# Editing a helical minibinder against a DUF4142 protein

The target, a DUF4142 domain-containing protein from Methylobacteriaceae: MAVTRRWLSCSALALWFIGSSQSYADEAASRFIESAYASAVFQARISRITAAKDPRPGIKALAERVHDFRAAQLPELARIAEAIGVGVRDMLDLELRSIVENIEPLDYLALSRRYAEVEVQALSREIVAYENAARSEVQEIRDYAAATLGKLRDLNKAAQTELAAVMP

The starting minibinder, 73 residues long: MSFEEKDAILEALARLLKIVKKLFEKGDKETAKELAELGLELLEIAKDIPFSPPQQEQFDYLKDEFEKVLKKN

In silico complex, binder last:
């Protein structure tokens, strides 16, 4: 009787500690995938708008490249989200929707400047998130983030080049 | 001439190209080709403007696009 209660107390403490550690890792992995998916949807939308109507060859090519990367990336992110039990949606939050709406009426130089500016900001934030995810305790998140970082860095360098090209 | 003034010239020609493409798509190919010829004439007038490298790339793109319109059936 007394031995059984001491045994249960130690087992409950060990299970609590293990469960708490996995809960933190699962939460961080969930936040990463939700954020990564939202960023990919956002960047795909602003890139589609820009590629469709910006006549500037450098900006148009950047927008096409970002859009094509995101179109290929989104199914992979959805697969990873399903594998870890996280729901993702194409619905953007209010902040991101407002940015898309503000870009939509722009054209020519104003569009080129705003798109390049927003894309550099989005890629810079995303790279930080992927760098953190490359150290995730969840192997699929870690491996995906590490495999993707080089592409994001190349896109950000291209976006910075195009931003510089459209500023005075 | 400022960057903005040079870009405004290219922007005006980009707007002309949009009109040309719309007319061609609607079947008014004769008018589209007349305006494409105007676009090339304006580019020739502007050819000696010292554009930045990305502006020169846009200049060359617009020239190529107007020339493509003139070659379409």

The site combined two neighboring stretches of the target, Pro55 to Gly58 and Asp107 to Arg113, with Ala165, Val166 and Pro168 at its C terminus. Much of this surface was nonpolar, with charges supplied by the target's Arg56, Asp107 and Arg113. The binder laid helix 1 along the target's Tyr108 and Leu109, while helix 3 gathered around the target's Pro57.

Nothing was measured at the bench; every structure and outcome here came from a computational prediction. Each design was made from, and compared with, the best one so far, called the working design. Residues belong to the binder unless identified as the target's.

## Glu4Leu, Arg15Glu and Glu57Pro

Modelling leucine in place of Glu4, glutamate in place of Arg15 and proline in place of Glu57 suggested poorer binding. Glu4 had formed a salt bridge with target Arg113, while Arg15 and Glu57 had rested on target Tyr108 and Pro57, respectively. The variant could not be placed reliably, so its contacts were unknown. Lost charge pairing or a proline disturbing helix 3 might have contributed.

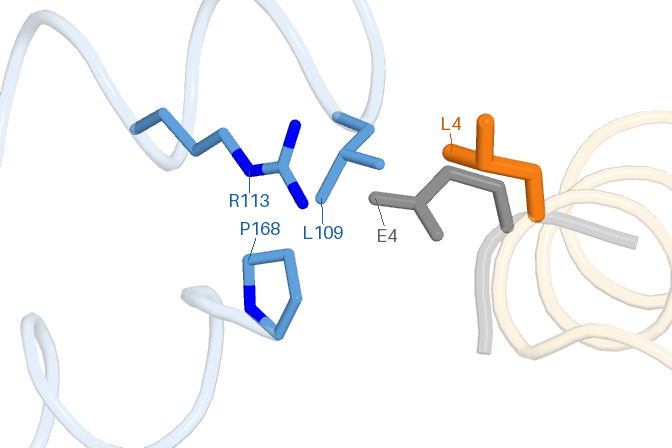
Leucine (orange) in place of Glu4 (gray), overlaid on the earlier pose, with target Leu109, Arg113 and Pro168 (blue). Throughout, dashed lines are the polar contacts of just the one model drawn; only those that persist from model to model count as bonds in the text.

## Ala14Asn and Glu65Gln

With asparagine in place of Ala14 and glutamine in place of Glu65, predicted binding was impaired. The methyl group of Ala14, on helix 1, had touched target Pro55, whereas Glu65, on helix 3, had no lasting partner on the target. No dependable arrangement emerged to show which edit mattered.

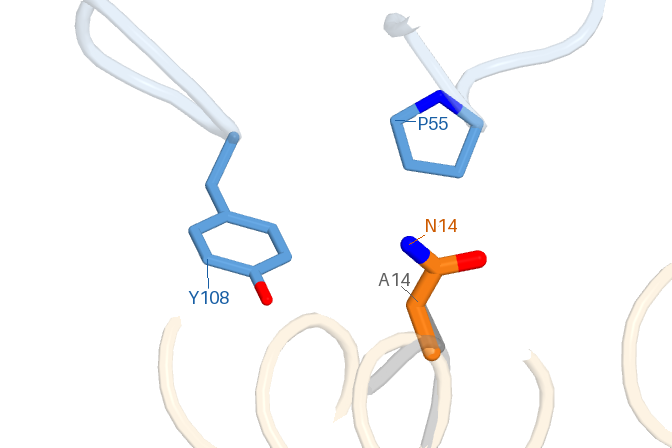
Asparagine in place of Ala14, with target Pro55 and Tyr108.

## Asp7Ser and Glu11Gln

Serine in place of Asp7 and glutamine in place of Glu11 left the binder's modelled hold looser. Asp7 had paired with target Arg56, and Glu11 had hydrogen-bonded to the backbone of target Leu109. The new contacts were uncertain, but neutral serine cannot preserve a salt bridge, which may have been part of the cost.

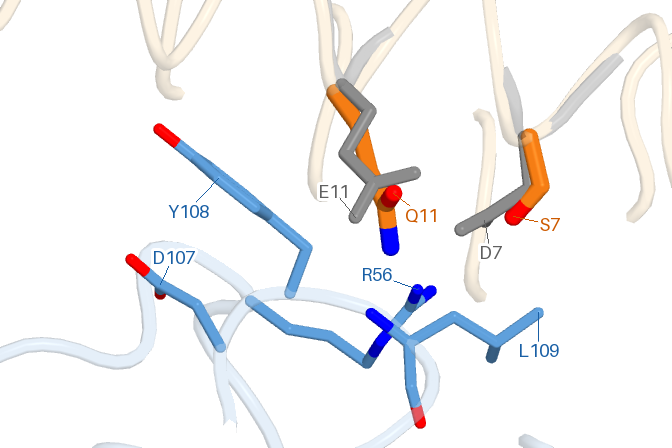
Ser7 and Gln11 overlaid on the earlier pose, near target Arg56, Tyr108 and Leu109.

## Glu11Val and Gln58Glu

The computed effect of valine in place of Glu11 and glutamate in place of Gln58 was unfavorable for binding. Valine cannot make Glu11's side-chain hydrogen bond and is a poorer helix former. Gln58 had hydrogen-bonded to target Arg56, so an acid there might have formed a salt bridge, but the complex was too uncertain to show one.

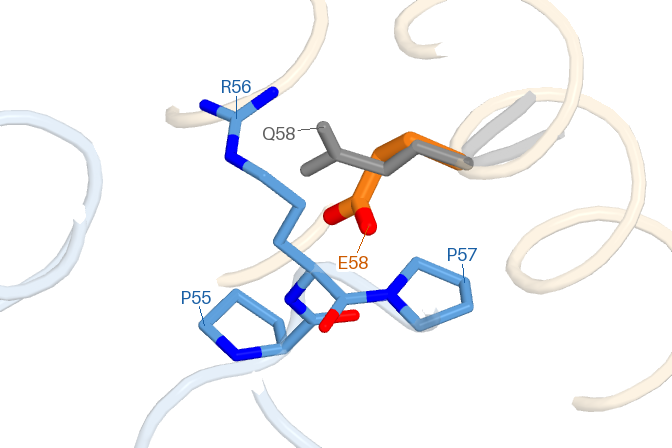
Glu58 overlaid on the earlier pose, beside target Pro55, Arg56 and Pro57.

## Arg15Glu and Lys18Ser

The prediction for glutamate in place of Arg15 and serine in place of Lys18 pointed to weaker binding. Arg15 had lain against target Tyr108, and Lys18 had bridged to target Asp107. The variant found no clear position. Replacing two positive side chains with an acid and a neutral group plausibly suited that aspartate poorly.

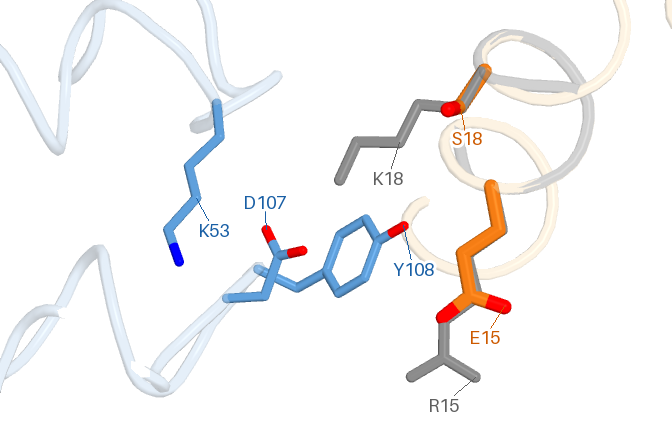
Glu15 and Ser18 overlaid on the earlier pose, with target Lys53, Asp107 and Tyr108.

## Phe3Tyr, Arg15Phe and Glu57Met

A design with tyrosine in place of Phe3, phenylalanine in place of Arg15 and methionine in place of Glu57 was impaired in predicted binding. Phe3 had nestled against target Leu109 and Val166, nonpolar neighbors that might disfavor an added hydroxyl. The other edits offered greasier partners to target Tyr108 and Pro57, but no trustworthy new packing appeared.

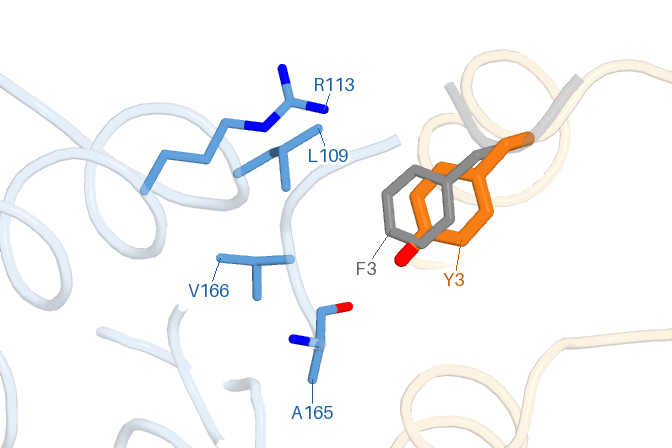
Tyr3 overlaid on the earlier pose, among target Leu109, Arg113, Ala165 and Val166.

## Glu11Arg, Glu57Lys and Tyr61Ile

Arginine in place of Glu11, lysine in place of Glu57 and isoleucine in place of Tyr61 loosened the predicted hold. Glu11 had met target Tyr108 and Leu109, and the other two had both touched target Pro57. The new interface was unresolved. Two charge reversals facing an arginine-bearing site, or the loss of an aromatic ring, could have been responsible.

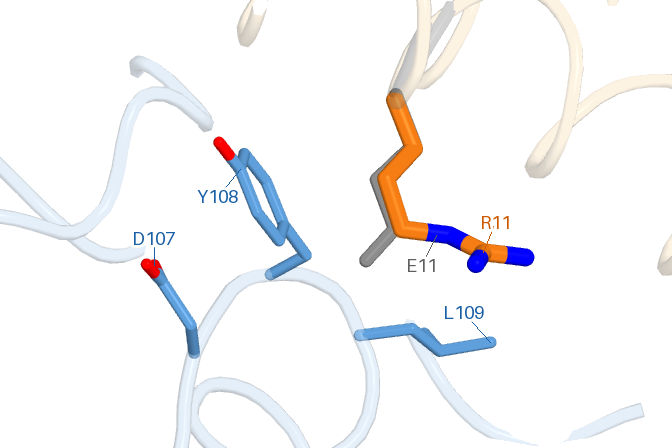
Arg11 overlaid on the earlier pose, near target Asp107, Tyr108 and Leu109.

## Glu4Gln and Arg15Lys

Glutamine in place of Glu4 and lysine in place of Arg15 were together computed to be unfavorable. Though conservative, these edits removed the charge that had paired with target Arg113 and the flat guanidinium group of the residue lying on target Tyr108. The binder's placement became doubtful, and the two effects could not be separated.

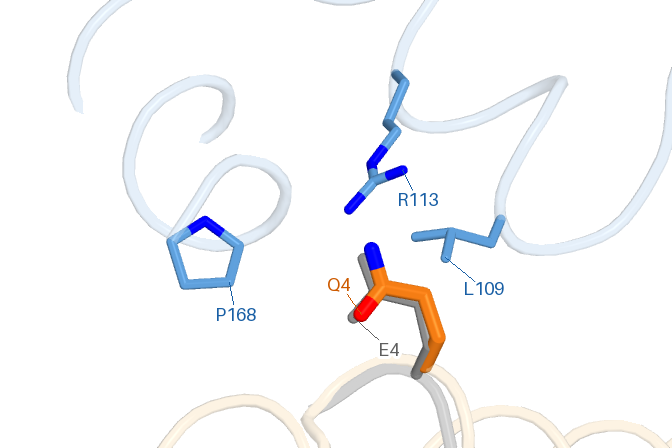
Glutamine in place of Glu4, with target Leu109, Arg113 and Pro168.

## Asp7Leu, Glu11Tyr and Ala14Gln

Modelling leucine in place of Asp7, tyrosine in place of Glu11 and glutamine in place of Ala14 indicated poorer binding. These successive turns of helix 1 had touched target Arg56, Tyr108 and Pro55, respectively. With no reliable structure to inspect, added bulk and the loss of Asp7's salt bridge remained only candidate explanations.

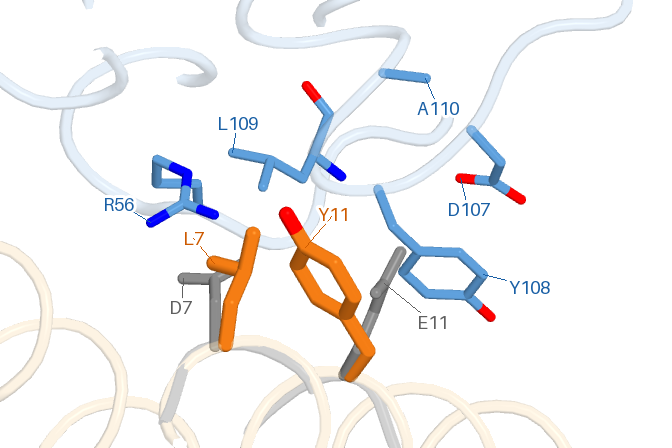
Leu7 and Tyr11 overlaid on the earlier pose, with target Arg56, Tyr108 and Leu109.

## Phe3Tyr, Pro54Phe and Tyr61Val

With tyrosine in place of Phe3, phenylalanine in place of Pro54 and valine in place of Tyr61, expected binding suffered. The old residues had made nonpolar contacts: Phe3 with target Leu109 and Val166, Pro54 with target Ala165, and Tyr61 with target Pro57. Reshaping them together may have spoiled the fit, although the new contacts could not be read. The starting sequence remained the working design.

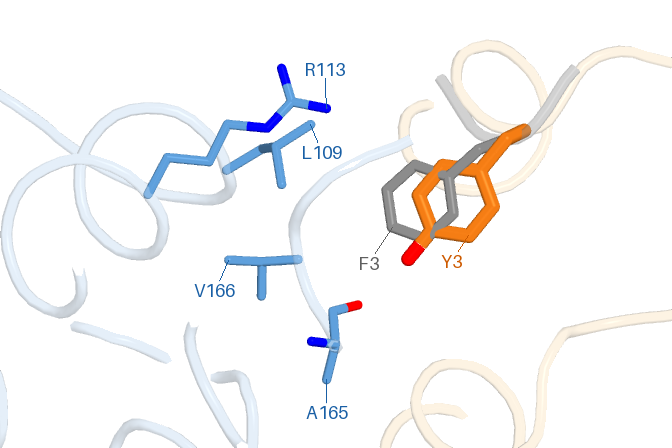
Tyr3 overlaid on the earlier pose, beside target Leu109, Ala165 and Val166.

## Lys21Arg and Gln58Phe

Arginine in place of Lys21 and phenylalanine in place of Gln58 left the predicted hold far tighter. Gln58, on helix 3, had hydrogen-bonded to target Arg56 and touched target Pro57. Phe58 gave up that bond and spread across target Pro55, Arg56 and Pro57. An aromatic face is a natural partner for proline rings and the aliphatic stem of an arginine.

Position 21, on helix 1, made no persistent target contact before or after, so Phe58 was the likelier cause, though it was never tested alone. Elsewhere, Phe3 gained contact with target Pro168, and Glu11 lost its hydrogen bond to the backbone of target Leu109. Both edits entered the working design.

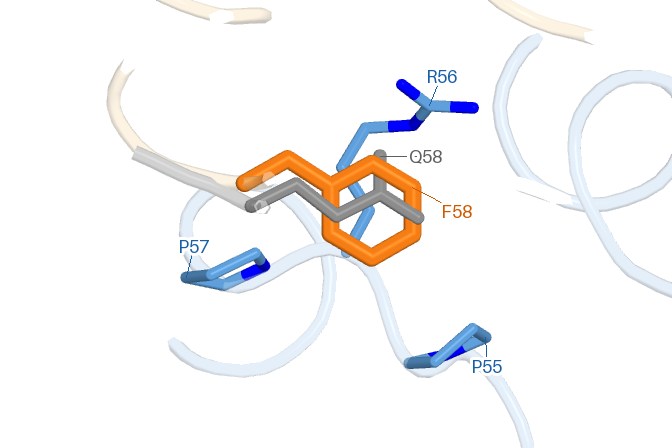
Phenylalanine in place of Gln58, with target Pro55, Arg56 and Pro57.

## Ala14Asn and Pro54Ala

The computed effect of asparagine in place of Ala14 and alanine in place of Pro54 was strongly unfavorable relative to the new working design. The edits altered small contacts on both binding helices, Ala14's with target Pro55 and Pro54's with target Ala165. The binder no longer had a well-defined position, and those old contacts did not explain so large a drop.

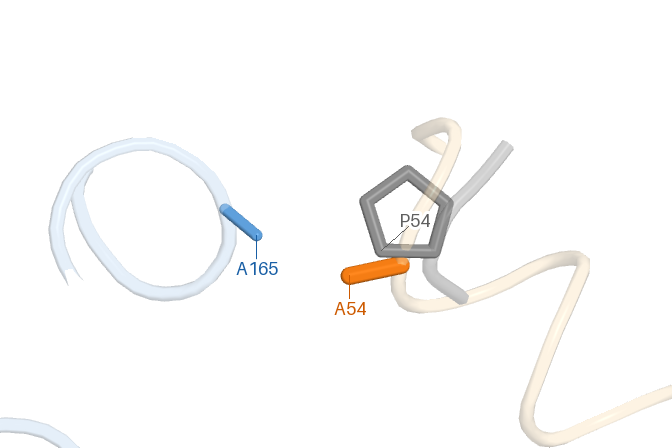
Alanine in place of Pro54, beside target Ala165.

## Leu13Phe, Ala14Asn and Glu65Gln

Modelling phenylalanine in place of Leu13, asparagine in place of Ala14 and glutamine in place of Glu65 suggested much poorer binding. Only Ala14 had consistently touched the target, at its Pro55. A larger residue at position 13 might have disturbed the binder's own packing, but the complex was too ill-defined to settle the cause.

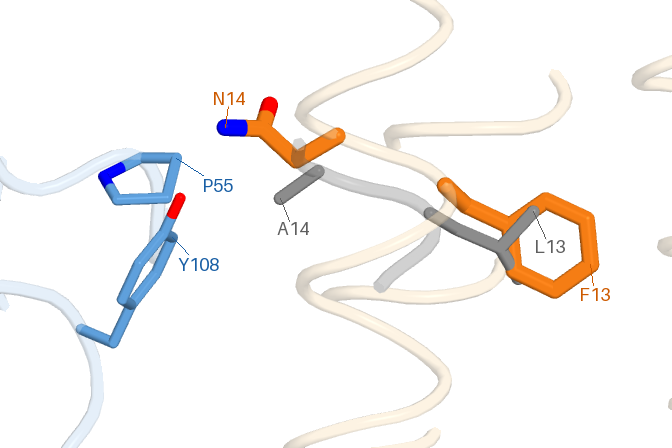
The Phe13 and Asn14 edits, with target Pro55 and Tyr108.

## Ala14Asn and Glu44Asp

With asparagine in place of Ala14 and aspartate in place of Glu44, predicted binding was severely impaired. Glu44 sat on helix 2 without a regular target contact, and aspartate kept its charge. That cast suspicion on the change beside target Pro55, though the edits were not separated and no credible interface emerged.

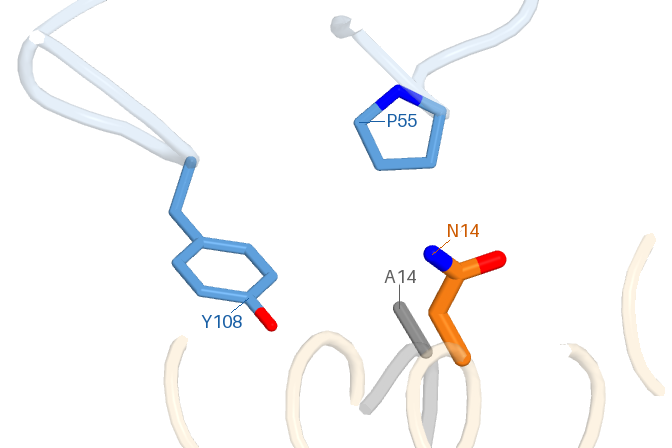
Asparagine in place of Ala14, near target Pro55 and Tyr108.

## Leu13Phe and Ala14Asn

Phenylalanine in place of Leu13 and asparagine in place of Ala14, this time with Glu65 retained, left the modelled hold far looser. Whether anything replaced Ala14's contact with target Pro55 could not be determined. This adjacent pair on helix 1 was evidently enough for a large loss without any edit at position 65.

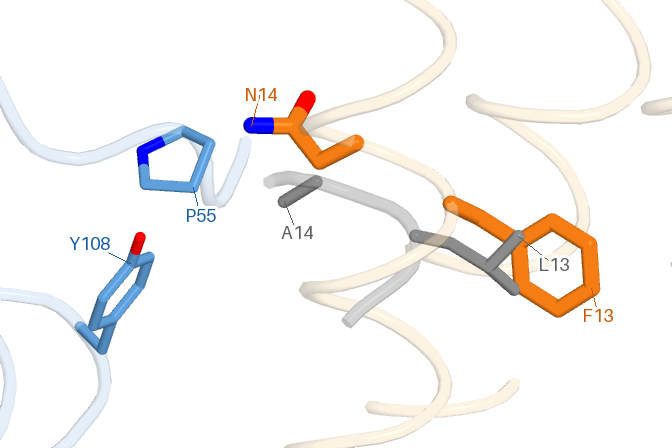
The Phe13 and Asn14 edits, shown alongside target Pro55 and Tyr108.

## Phe3Leu, Glu4Asp and Phe58Leu

Leucine in place of Phe3, aspartate in place of Glu4 and leucine in place of Phe58 were predicted to be highly unfavorable as a set. Phe3 had covered target Leu109, Val166 and Pro168, Glu4 had reached target Arg113, and Phe58 had spanned target Pro55 to Pro57. Each replacement kept the charge or hydrophobicity in a smaller side chain, yet the binder lost its defined seat, suggesting that reach or ring shape mattered somewhere among them.

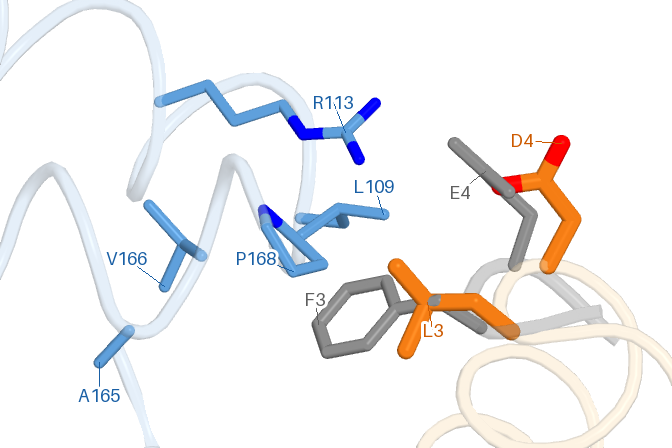
Leu3 and Asp4 overlaid on the earlier pose, with target Leu109, Arg113, Val166 and Pro168.

## Ala14Asn and Glu65Gln alongside Arg21 and Phe58

The prediction for asparagine in place of Ala14 and glutamine in place of Glu65, now on the updated working design, pointed to much weaker binding. As before, Ala14's contact with target Pro55 was the only one directly at stake, and the variant's placement was unreliable. Arg21 and Phe58 had not made this pair tolerable, and the working design stood.

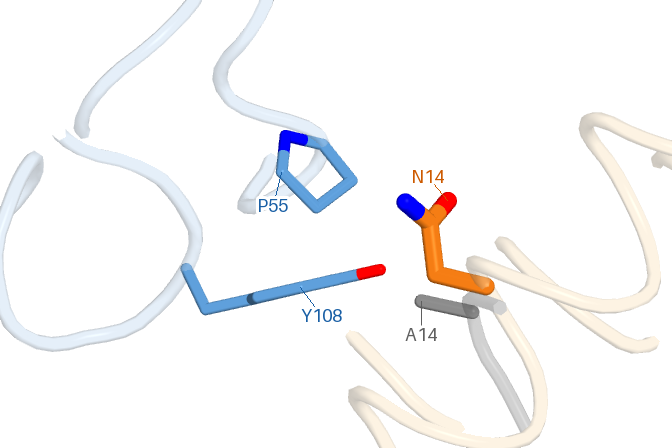
Asparagine in place of Ala14, beside target Pro55 and Tyr108.

## Ala14Asn, Glu34Lys and Pro54Ala

With asparagine in place of Ala14, lysine in place of Glu34 and alanine in place of Pro54, predicted binding was improved. Asn14 kept the contact with target Pro55 and also reached target Tyr108, resting against it and forming a hydrogen bond, something alanine's methyl group cannot do. Ala54 only grazed target Ala165, where proline had made a fuller contact.

Asn14 and Ala54 had fared very badly on this same background without Lys34, so the charge reversal on helix 2 made the difference in this combination. Yet neither Glu34 nor Lys34 steadily touched the target, and the contacts did not explain the rescue. A shift in overall charge or in the binder's own helix interactions was possible. All three edits were kept.

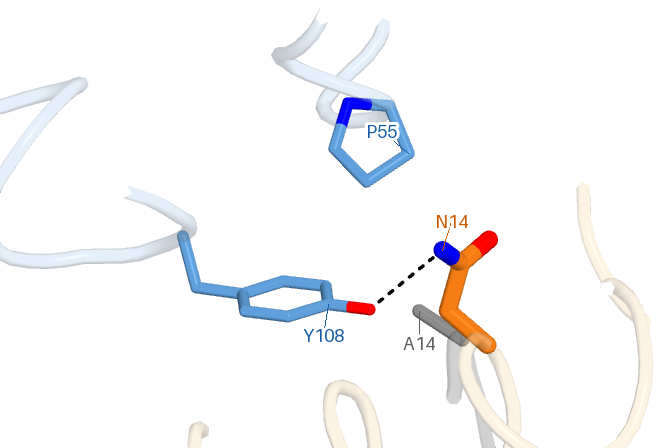
Asparagine in place of Ala14, shown with target Pro55 and Tyr108.

## The best design and what this target wants

The best design carried Asn14, Arg21, Lys34, Ala54 and Phe58. It had a confidently modelled interface and was predicted to bind far better than the start.

Its sequence: MSFEEKDAILEALNRLLKIVRKLFEKGDKETAKKLAELGLELLEIAKDIPFSPAQQEFFDYLKDEFEKVLKKN

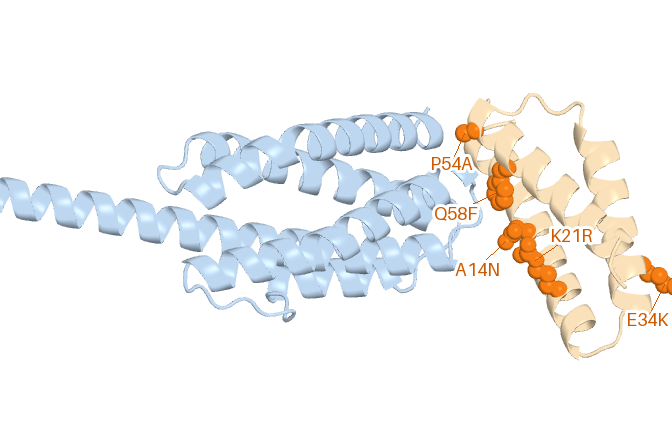
The whole final complex, with the target pale blue, the binder pale orange and side chains that differ from the start as orange spheres.

The predictions favored an aromatic ring on each of two nonpolar patches: Phe3 against target Leu109, Val166 and Pro168, and Phe58 across target Pro55 to Pro57. Glu57 and Tyr61 added packing around target Pro57.

Along helix 1, they favored complementary charges, with Glu4 facing target Arg113, Asp7 facing target Arg56, and Arg15 pairing with target Asp107, originally Lys18's partner. The long side chains of Glu11 and Arg15 lay against target Tyr108. A small amide at position 14 could hydrogen-bond to that tyrosine, but Asn14 was favored only in the company of Lys34 and Ala54; every other design containing it lost ground.

The predictions argued against combinations that neutralized or reversed those helix 1 charges, added a hydroxyl to Phe3, or traded the interface rings for smaller aliphatic groups. Because edits always came in groups, these cautions applied more firmly to the combinations than to any single residue.